A minibinder against a Planctomycetaceae VapC ribonuclease

The target was the ribonuclease VapC from Planctomycetaceae, possibly a single domain of the full protein. Its site combined an exposed strand edge and neighbouring hydrophobic side chains with polar and charged loops. All structures and binding effects described here were computed, not measured, and may be mistaken.

Target sequence: MATSGAYLLDTNILVHLIRRSIVGVAIESQFGLASSLNRCVISVVTVGEMYALAKKLNWGGTRQSNLAQLLGQVVWVDISHPDILAAYGDLDDVSSRSGRTMGKNDVWIAATAKVSGATLLTTDGDFDHLHVSHLNRIRIDSRSGQPLP

Starting binder, 93 residues: QEGNRVTLVKVTKKKFEKNKDKIKEQAKEYLRKYRGVTDEKEVERLADEYVEEQSARGPKDKDELDKEFYIFAPYAMLPALAKLGLIKAFSNN

In the starting model, binder Asn4 and Val6 formed backbone hydrogen bonds along target Trp76 and Asp78. Binder Leu8 and Phe72 covered the surface around target Val41, Val77, Ile84 and Val115, while the binder's second helix faced the target loop containing Asn38 and Arg39. Each variant was made from the best design so far, the incumbent.

The first variant, Val6 to Leu with Phe72 to Leu, was predicted to bind far more weakly than the start. From the binder's two strands, Val6 had rested against target Val75 and Val77, and Phe72 against target Ala6, Val41, Val77 and Ser116. The variant could not be placed reliably, which suggested that shape mattered as well as hydrophobicity at one or both positions.

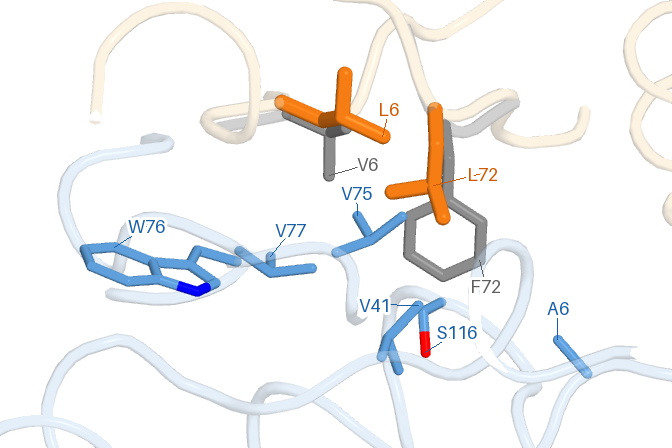
Val6 to Leu and Phe72 to Leu near target Val41, Val75 and Val77, with old side chains gray, new ones orange and target residues blue. Only one of the repeated predictions is pictured each time, with dashes for its possible hydrogen bonds; the description keeps to bonds found in a majority of the models.

Tyr50 to Trp with Glu53 to Ile, both in the second helix, was predicted to bind more tightly and became the incumbent. Trp50 lay against target Asn38, as the tyrosine had. Ile53 exchanged a salt bridge to target Arg39 for packing against Gly5, Asn38 and Arg39, and binder Glu49 gained a hydrogen bond to target Asn38. A closer fit may have outweighed the lost charge pair, though neither mutation was tested alone.

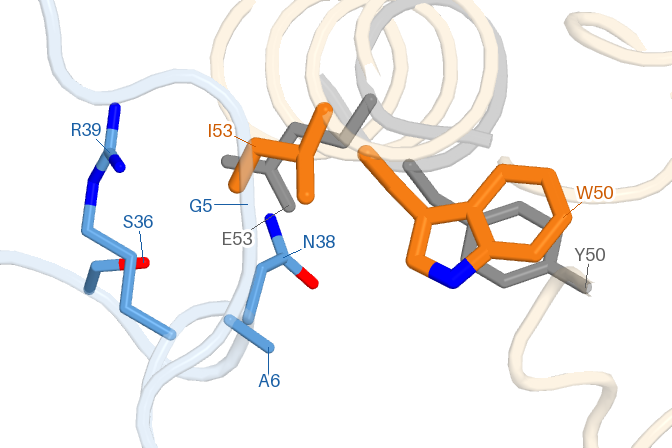
Glu53 to Ile and Tyr50 to Trp beside target Gly5, Asn38 and Arg39.

With Ala56 to Val, Phe72 to Pro and Tyr75 to Ile, the design was predicted to bind more weakly than the incumbent. Val56 reached target Ser4, but Pro72 kept only target Val41, giving up Val77, Ser116 and Ala118. In the third helix, Ile75 lacked tyrosine's hydrogen bond to target Asp78. Proline covers less surface than phenylalanine and suits strands poorly, so it plausibly contributed.

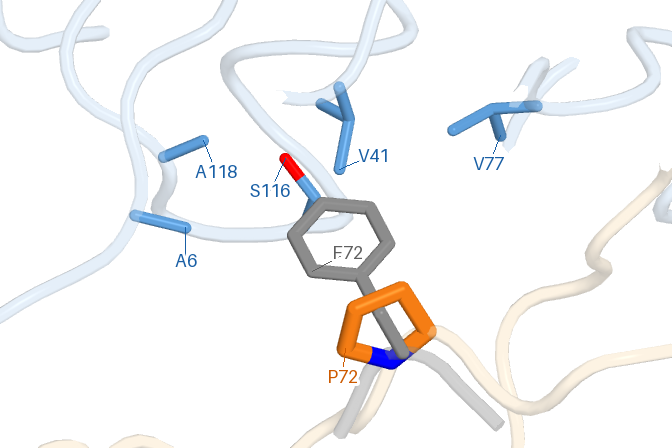
Phe72 to Pro among target Val41, Val77, Ser116 and Ala118.

Glu2 to Arg, Leu8 to Tyr and Tyr75 to Leu gave a variant predicted to bind much more weakly. No dependable arrangement of the complex emerged. Binder Glu2 had only grazed target Trp76, whereas Leu8 had nestled against target Ile84, Val115 and Ser116. Tyrosine may have been too bulky there, and Leu75 could not supply a side-chain hydrogen bond to target Asp78.

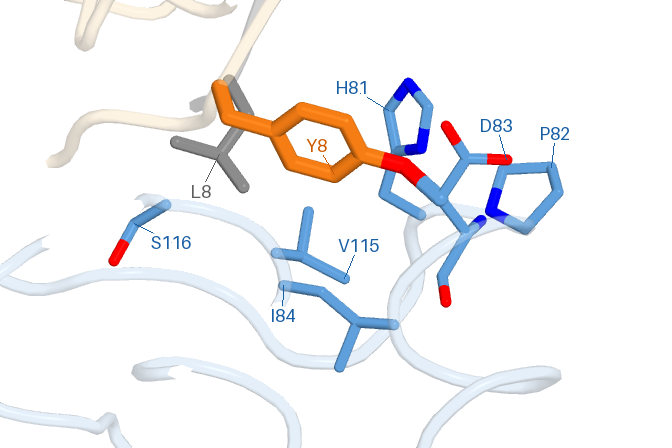
Leu8 to Tyr beside target His81, Ile84, Val115 and Ser116.

Combining Glu49 to Lys with Tyr70 to His produced a design predicted to bind far more weakly. Binder Glu49 had hydrogen-bonded to target Ser36 and Asn38 and paired with Arg39; lysine put a positive charge beside that arginine, probably causing repulsion. On the second strand, His70 kept a hydrogen bond to target Asp83 and added one to the Val115 backbone, but lost tyrosine's packing against His81 and Asp83.

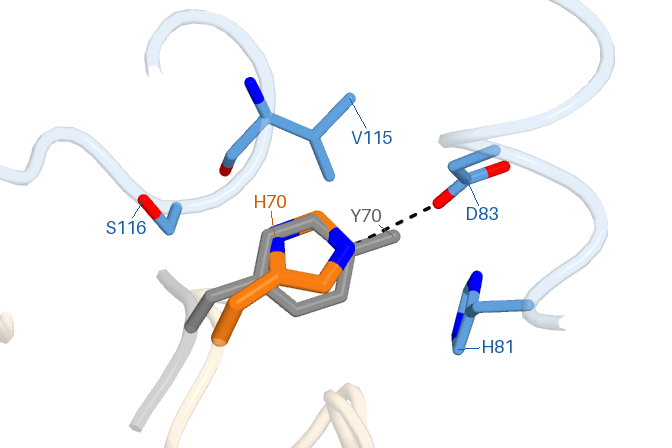
Tyr70 to His near target His81, Asp83 and Val115.

The variant carrying Trp50 to Thr and Tyr75 to Lys was predicted to bind more weakly. Both new residues found partners: Thr50 hydrogen-bonded to target Asn38, and Lys75 formed a salt bridge with target Asp78. The packing of both aromatic rings disappeared, however, and polar contacts that compete with water may have been insufficient compensation.

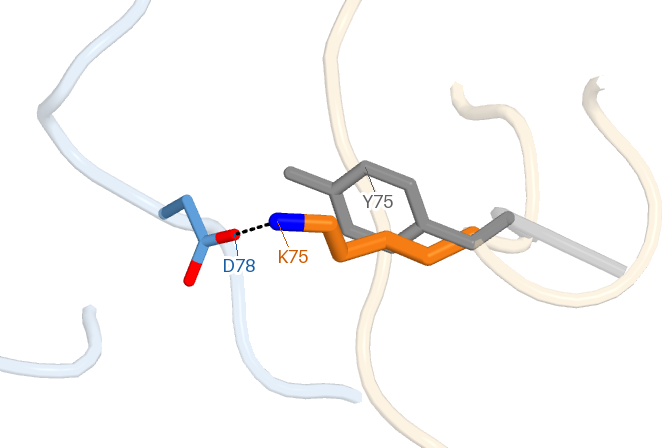
Tyr75 to Lys opposite target Asp78.

Arg5 to Asp, Leu8 to Trp and Arg57 to Ala together were predicted to make the design bind far more weakly. Its position on the target became uncertain, leaving only the old contacts as clues. Asp5 put an acid where arginine had paired with target Asp78, Trp8 may have crowded target Ile84 and Val115, and Ala57 removed the side chain that had bonded to the target Ser116 backbone.

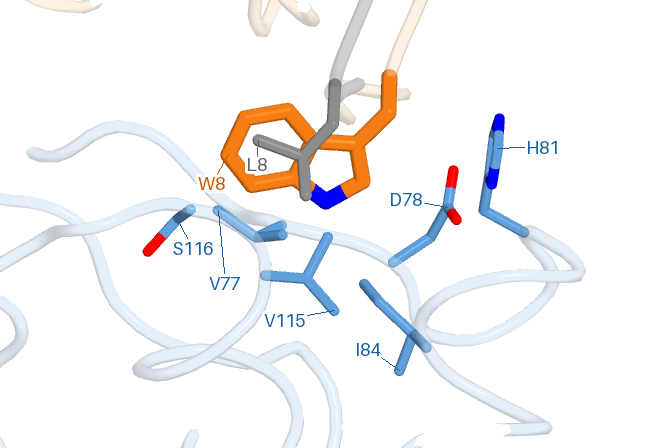
Leu8 to Trp near target His81, Ile84, Val115 and Ser116.

A variant with Glu2 to Met, Val6 to Tyr and Glu49 to Tyr was also predicted to bind much more weakly. Met2 found no lasting partner. Tyr6 maintained backbone pairing but lost contact with target Val77, and Tyr49 merely brushed target Ser36 in place of glutamate's polar network. Binder Asn4 also lost its packing against target Val75 and Trp76, suggesting a disturbed fit along the strand edge.

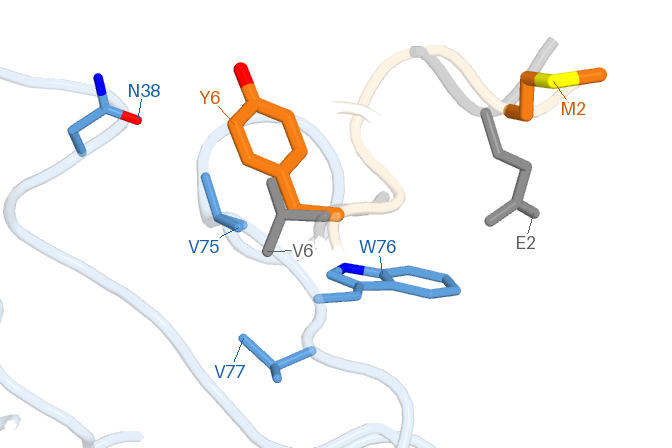
Val6 to Tyr and Glu2 to Met with target Val75, Trp76 and Val77.

Arg5 to His with Leu46 to Ile was predicted to bind far more weakly. In the binder's opening loop, His5 still lay against target Trp76 but made no salt bridge to Asp78, consistent with histidine being mostly uncharged. In the second helix, Ile46 retained contact with target Leu37 but lost a backbone hydrogen bond to Asn38. The missing charge pair was a plausible cause, though it was not isolated.

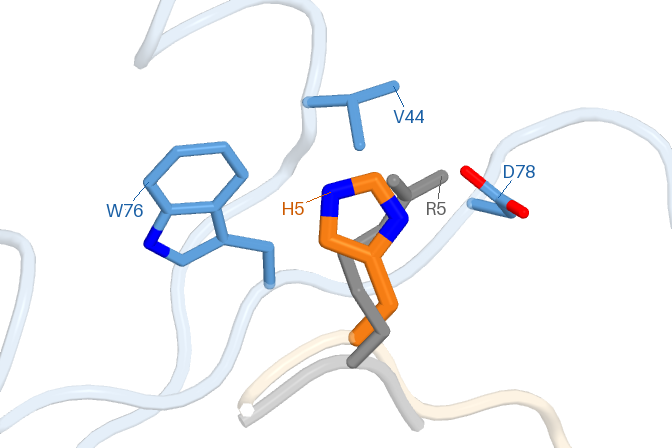
Arg5 to His beside target Trp76 and Asp78.

After Arg35 to Lys, Ile53 to Glu and Ala56 to Lys, the design was predicted to bind much more weakly. Loop residue Lys35 did not reproduce arginine's hydrogen bond to the target Gln73 backbone, and Lys56 scarcely met target Ser4. Glu53 recovered the original salt bridge with target Arg39 but surrendered Gly5 and Asn38, in keeping with packing being more useful than charge here.

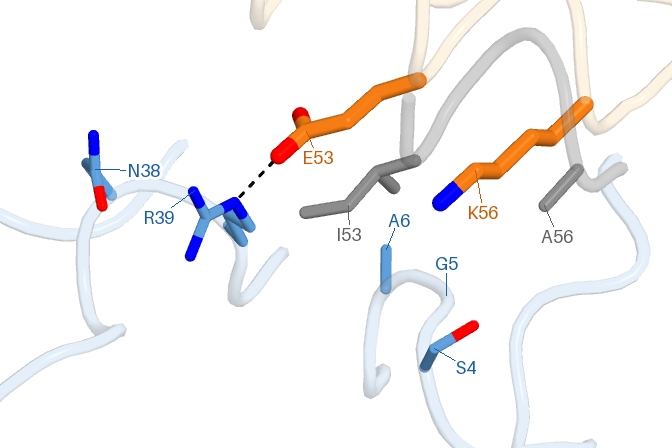
Ile53 to Glu and Ala56 to Lys near target Ser4, Gly5 and Arg39.

Val6 to Leu, Trp50 to His and Ile53 to Tyr yielded a variant predicted to bind far more weakly. Leu6 kept the backbone pairing but lost target Val77. His50 met target Leu37 instead of Asn38, and Tyr53 contacted target Ser4, Gly5 and Arg39. Binder Leu46 and Glu49 also lost their hydrogen bonds to target Asn38, so the helix may have sat less well against that loop.

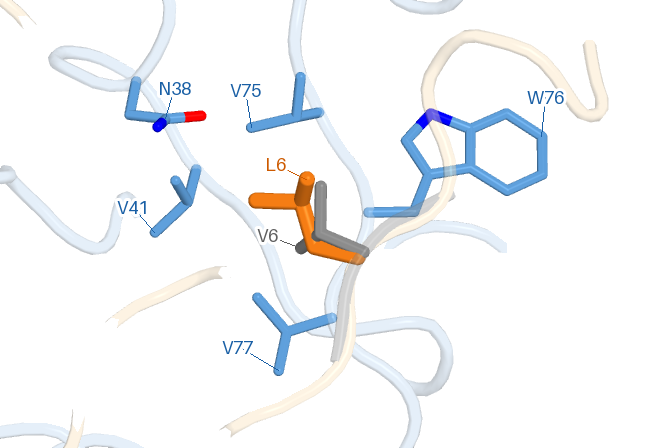
Val6 to Leu alongside target Val75, Trp76 and Val77.

Glu49 to Asp with Ile53 to Leu was predicted to bind more weakly. The shorter Asp49 retained target Asn38 and Arg39 but no longer reached Ser36, while Leu53 kept target Gly5 and Asn38 but lost Arg39. Since both mutations preserved chemical character, reach and branching appeared to matter on this helix face.

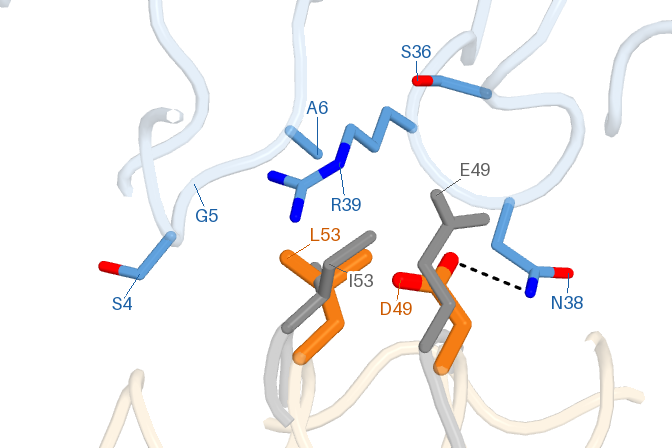
Ile53 to Leu and Glu49 to Asp facing target Gly5, Ser36, Asn38 and Arg39.

With Val6 to Ile, Glu49 to Ala and Ile53 to Val, the design was predicted to bind far more weakly. Ile6 preserved valine's contacts, although neighbouring Asn4 lost its hydrogen bond to the target Val74 backbone. Ala49 had no persistent partner, and Val53 reached only target Arg39. The shortened helix side chains offered the more direct explanation, without clearing isoleucine at position 6.

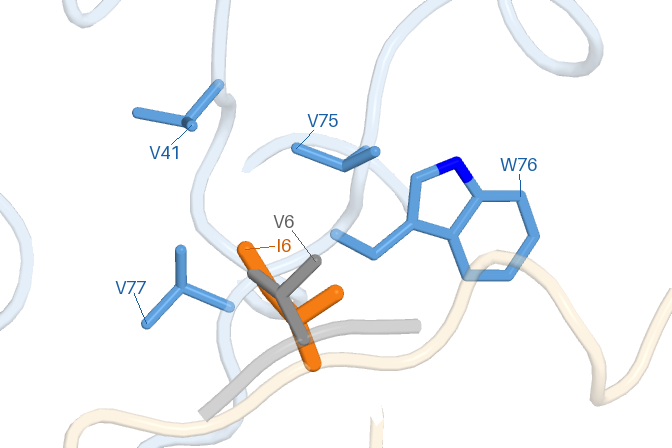
Val6 to Ile with target Val41, Val75, Trp76 and Val77.

The combination of Val6 to Ala, Leu8 to Pro and Arg35 to Val was predicted to bind much more weakly. The model gave no trustworthy placement. Alanine offered less surface to target Val75 and Val77, proline removed a backbone NH from the binder's first strand, and valine could not replace arginine's hydrogen bond to target Gln73. Any of these could have contributed.

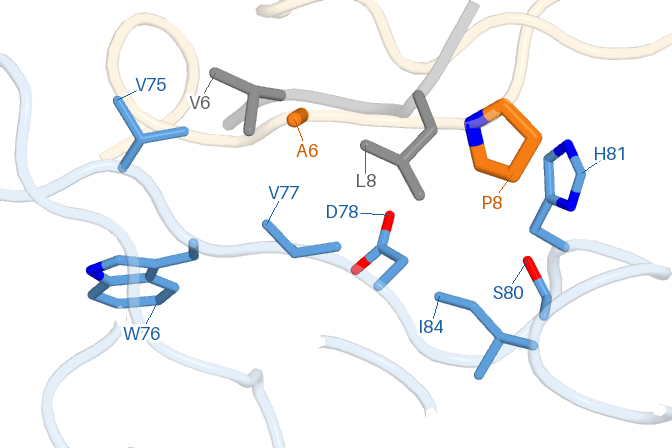
Val6 to Ala and Leu8 to Pro near target Val75, Val77, His81 and Ile84.

Glu2 to Gln, Arg35 to Val and Tyr70 to Met made a variant predicted to bind far more weakly. Neither Gln2 nor Val35 engaged the target consistently, so the bond to the target Gln73 backbone was gone. Met70 stayed against target Val115 but lost His81 and Asp83. Tyrosine's ring and hydroxyl probably suited this mixed polar and nonpolar patch better.

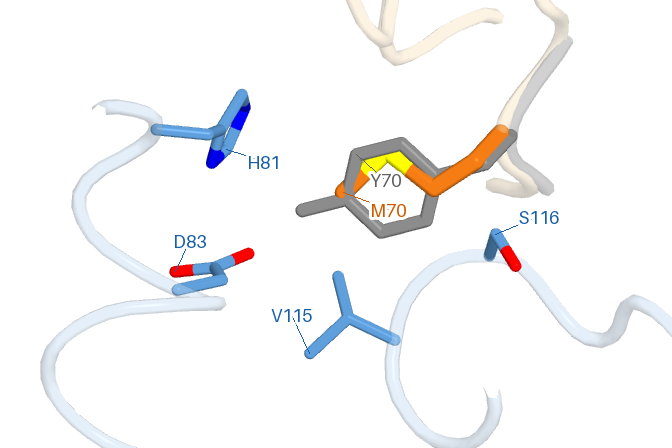
Tyr70 to Met beside target His81, Asp83 and Val115.

Val37 to Gly, Leu46 to Arg and Arg57 to Met gave a design predicted to bind more tightly, and all three were carried into the new incumbent. Met57, in the second helix, traded a hydrogen bond to the target Ser116 backbone for packing against Gly5, Ala6, Gly117 and Ala118, small residues that leave room for a flexible nonpolar chain. Gly37 and Arg46 made little or no contact, while binder Glu49 lost its salt bridge and Trp50 its contact with target Asn38. Met57 offered the most visible explanation, but its share could not be separated.

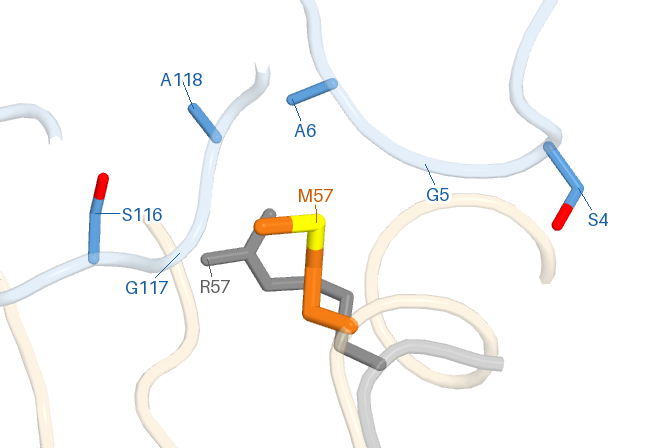
Arg57 to Met among target Gly5, Ala6, Ser116, Gly117 and Ala118.

Leu8 to Ile, Arg35 to Tyr and Tyr75 to Leu left the design predicted to bind more weakly than this incumbent. Ile8 kept target His81, Ile84 and Val115 but lost Ser116. Tyr35 only skimmed target Leu37, abandoning arginine's hydrogen bonds to the Gly72 and Gln73 backbone, and Leu75 lost the bond to target Asp78. A new contact between binder Trp50 and target Leu37 apparently did not compensate.

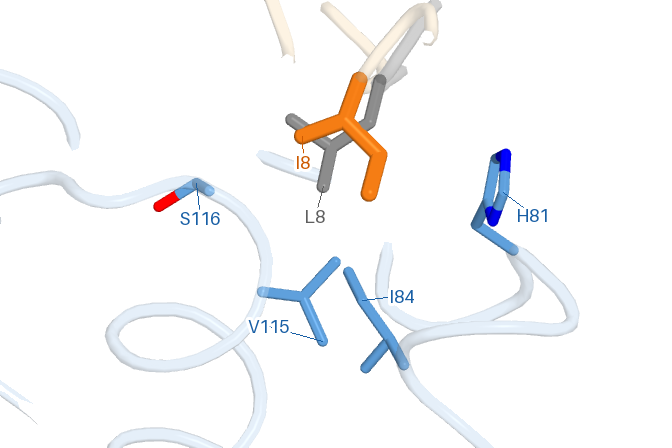
Leu8 to Ile near target His81, Ile84, Val115 and Ser116.

The best design overall carried Val37 to Gly, Leu46 to Arg, Tyr50 to Trp, Glu53 to Ile and Arg57 to Met. It was predicted to bind far more tightly than the start, with a confidently modelled interface.

Final binder: QEGNRVTLVKVTKKKFEKNKDKIKEQAKEYLRKYRGGTDEKEVERRADEWVEIQSAMGPKDKDELDKEFYIFAPYAMLPALAKLGLIKAFSNN

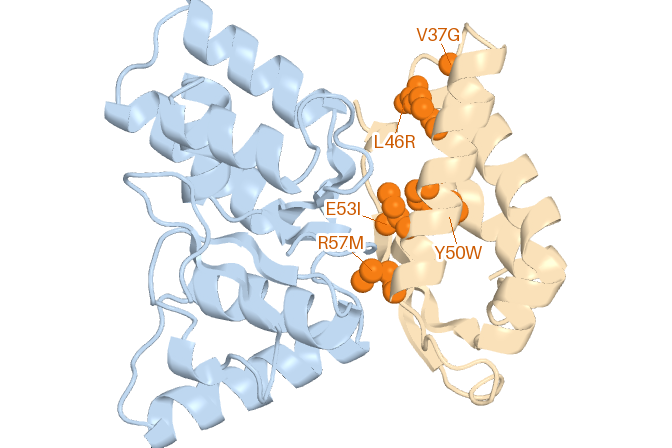
The whole final complex, with the target pale blue, the binder pale orange and side chains that differ from the start as orange spheres.

The predictions favored a binder that paired its backbone with the target's strand edge through Asn4 and Val6 and covered the adjoining hydrophobic surface with Val6, Leu8 and Phe72. Around that core, they favored binder Arg5 and Tyr75 at target Asp78, Tyr70 at target Asp83, Arg35 at the target Gly72 and Gln73 backbone, and Glu49 at target Asn38. Binder Lys10 also paired with target Asp83 but, like Asn4, was never varied. On the second helix, the preferred side chains were nonpolar Ile53 and Met57, lying over the small residues around target Gly5 and Ala6.

Because mutations always came in groups, these preferences remained inferences. With that limit, the predictions argued against aromatic rings at binder positions 6 and 8, proline in the strands, a positive charge at 49, shorter side chains at 49 and 53, and removal of the arginines at 5 and 35 or the aromatics at 70, 72 and 75. They favored preserving the strand core and its polar rim while adding closely fitting nonpolar contact from the helix.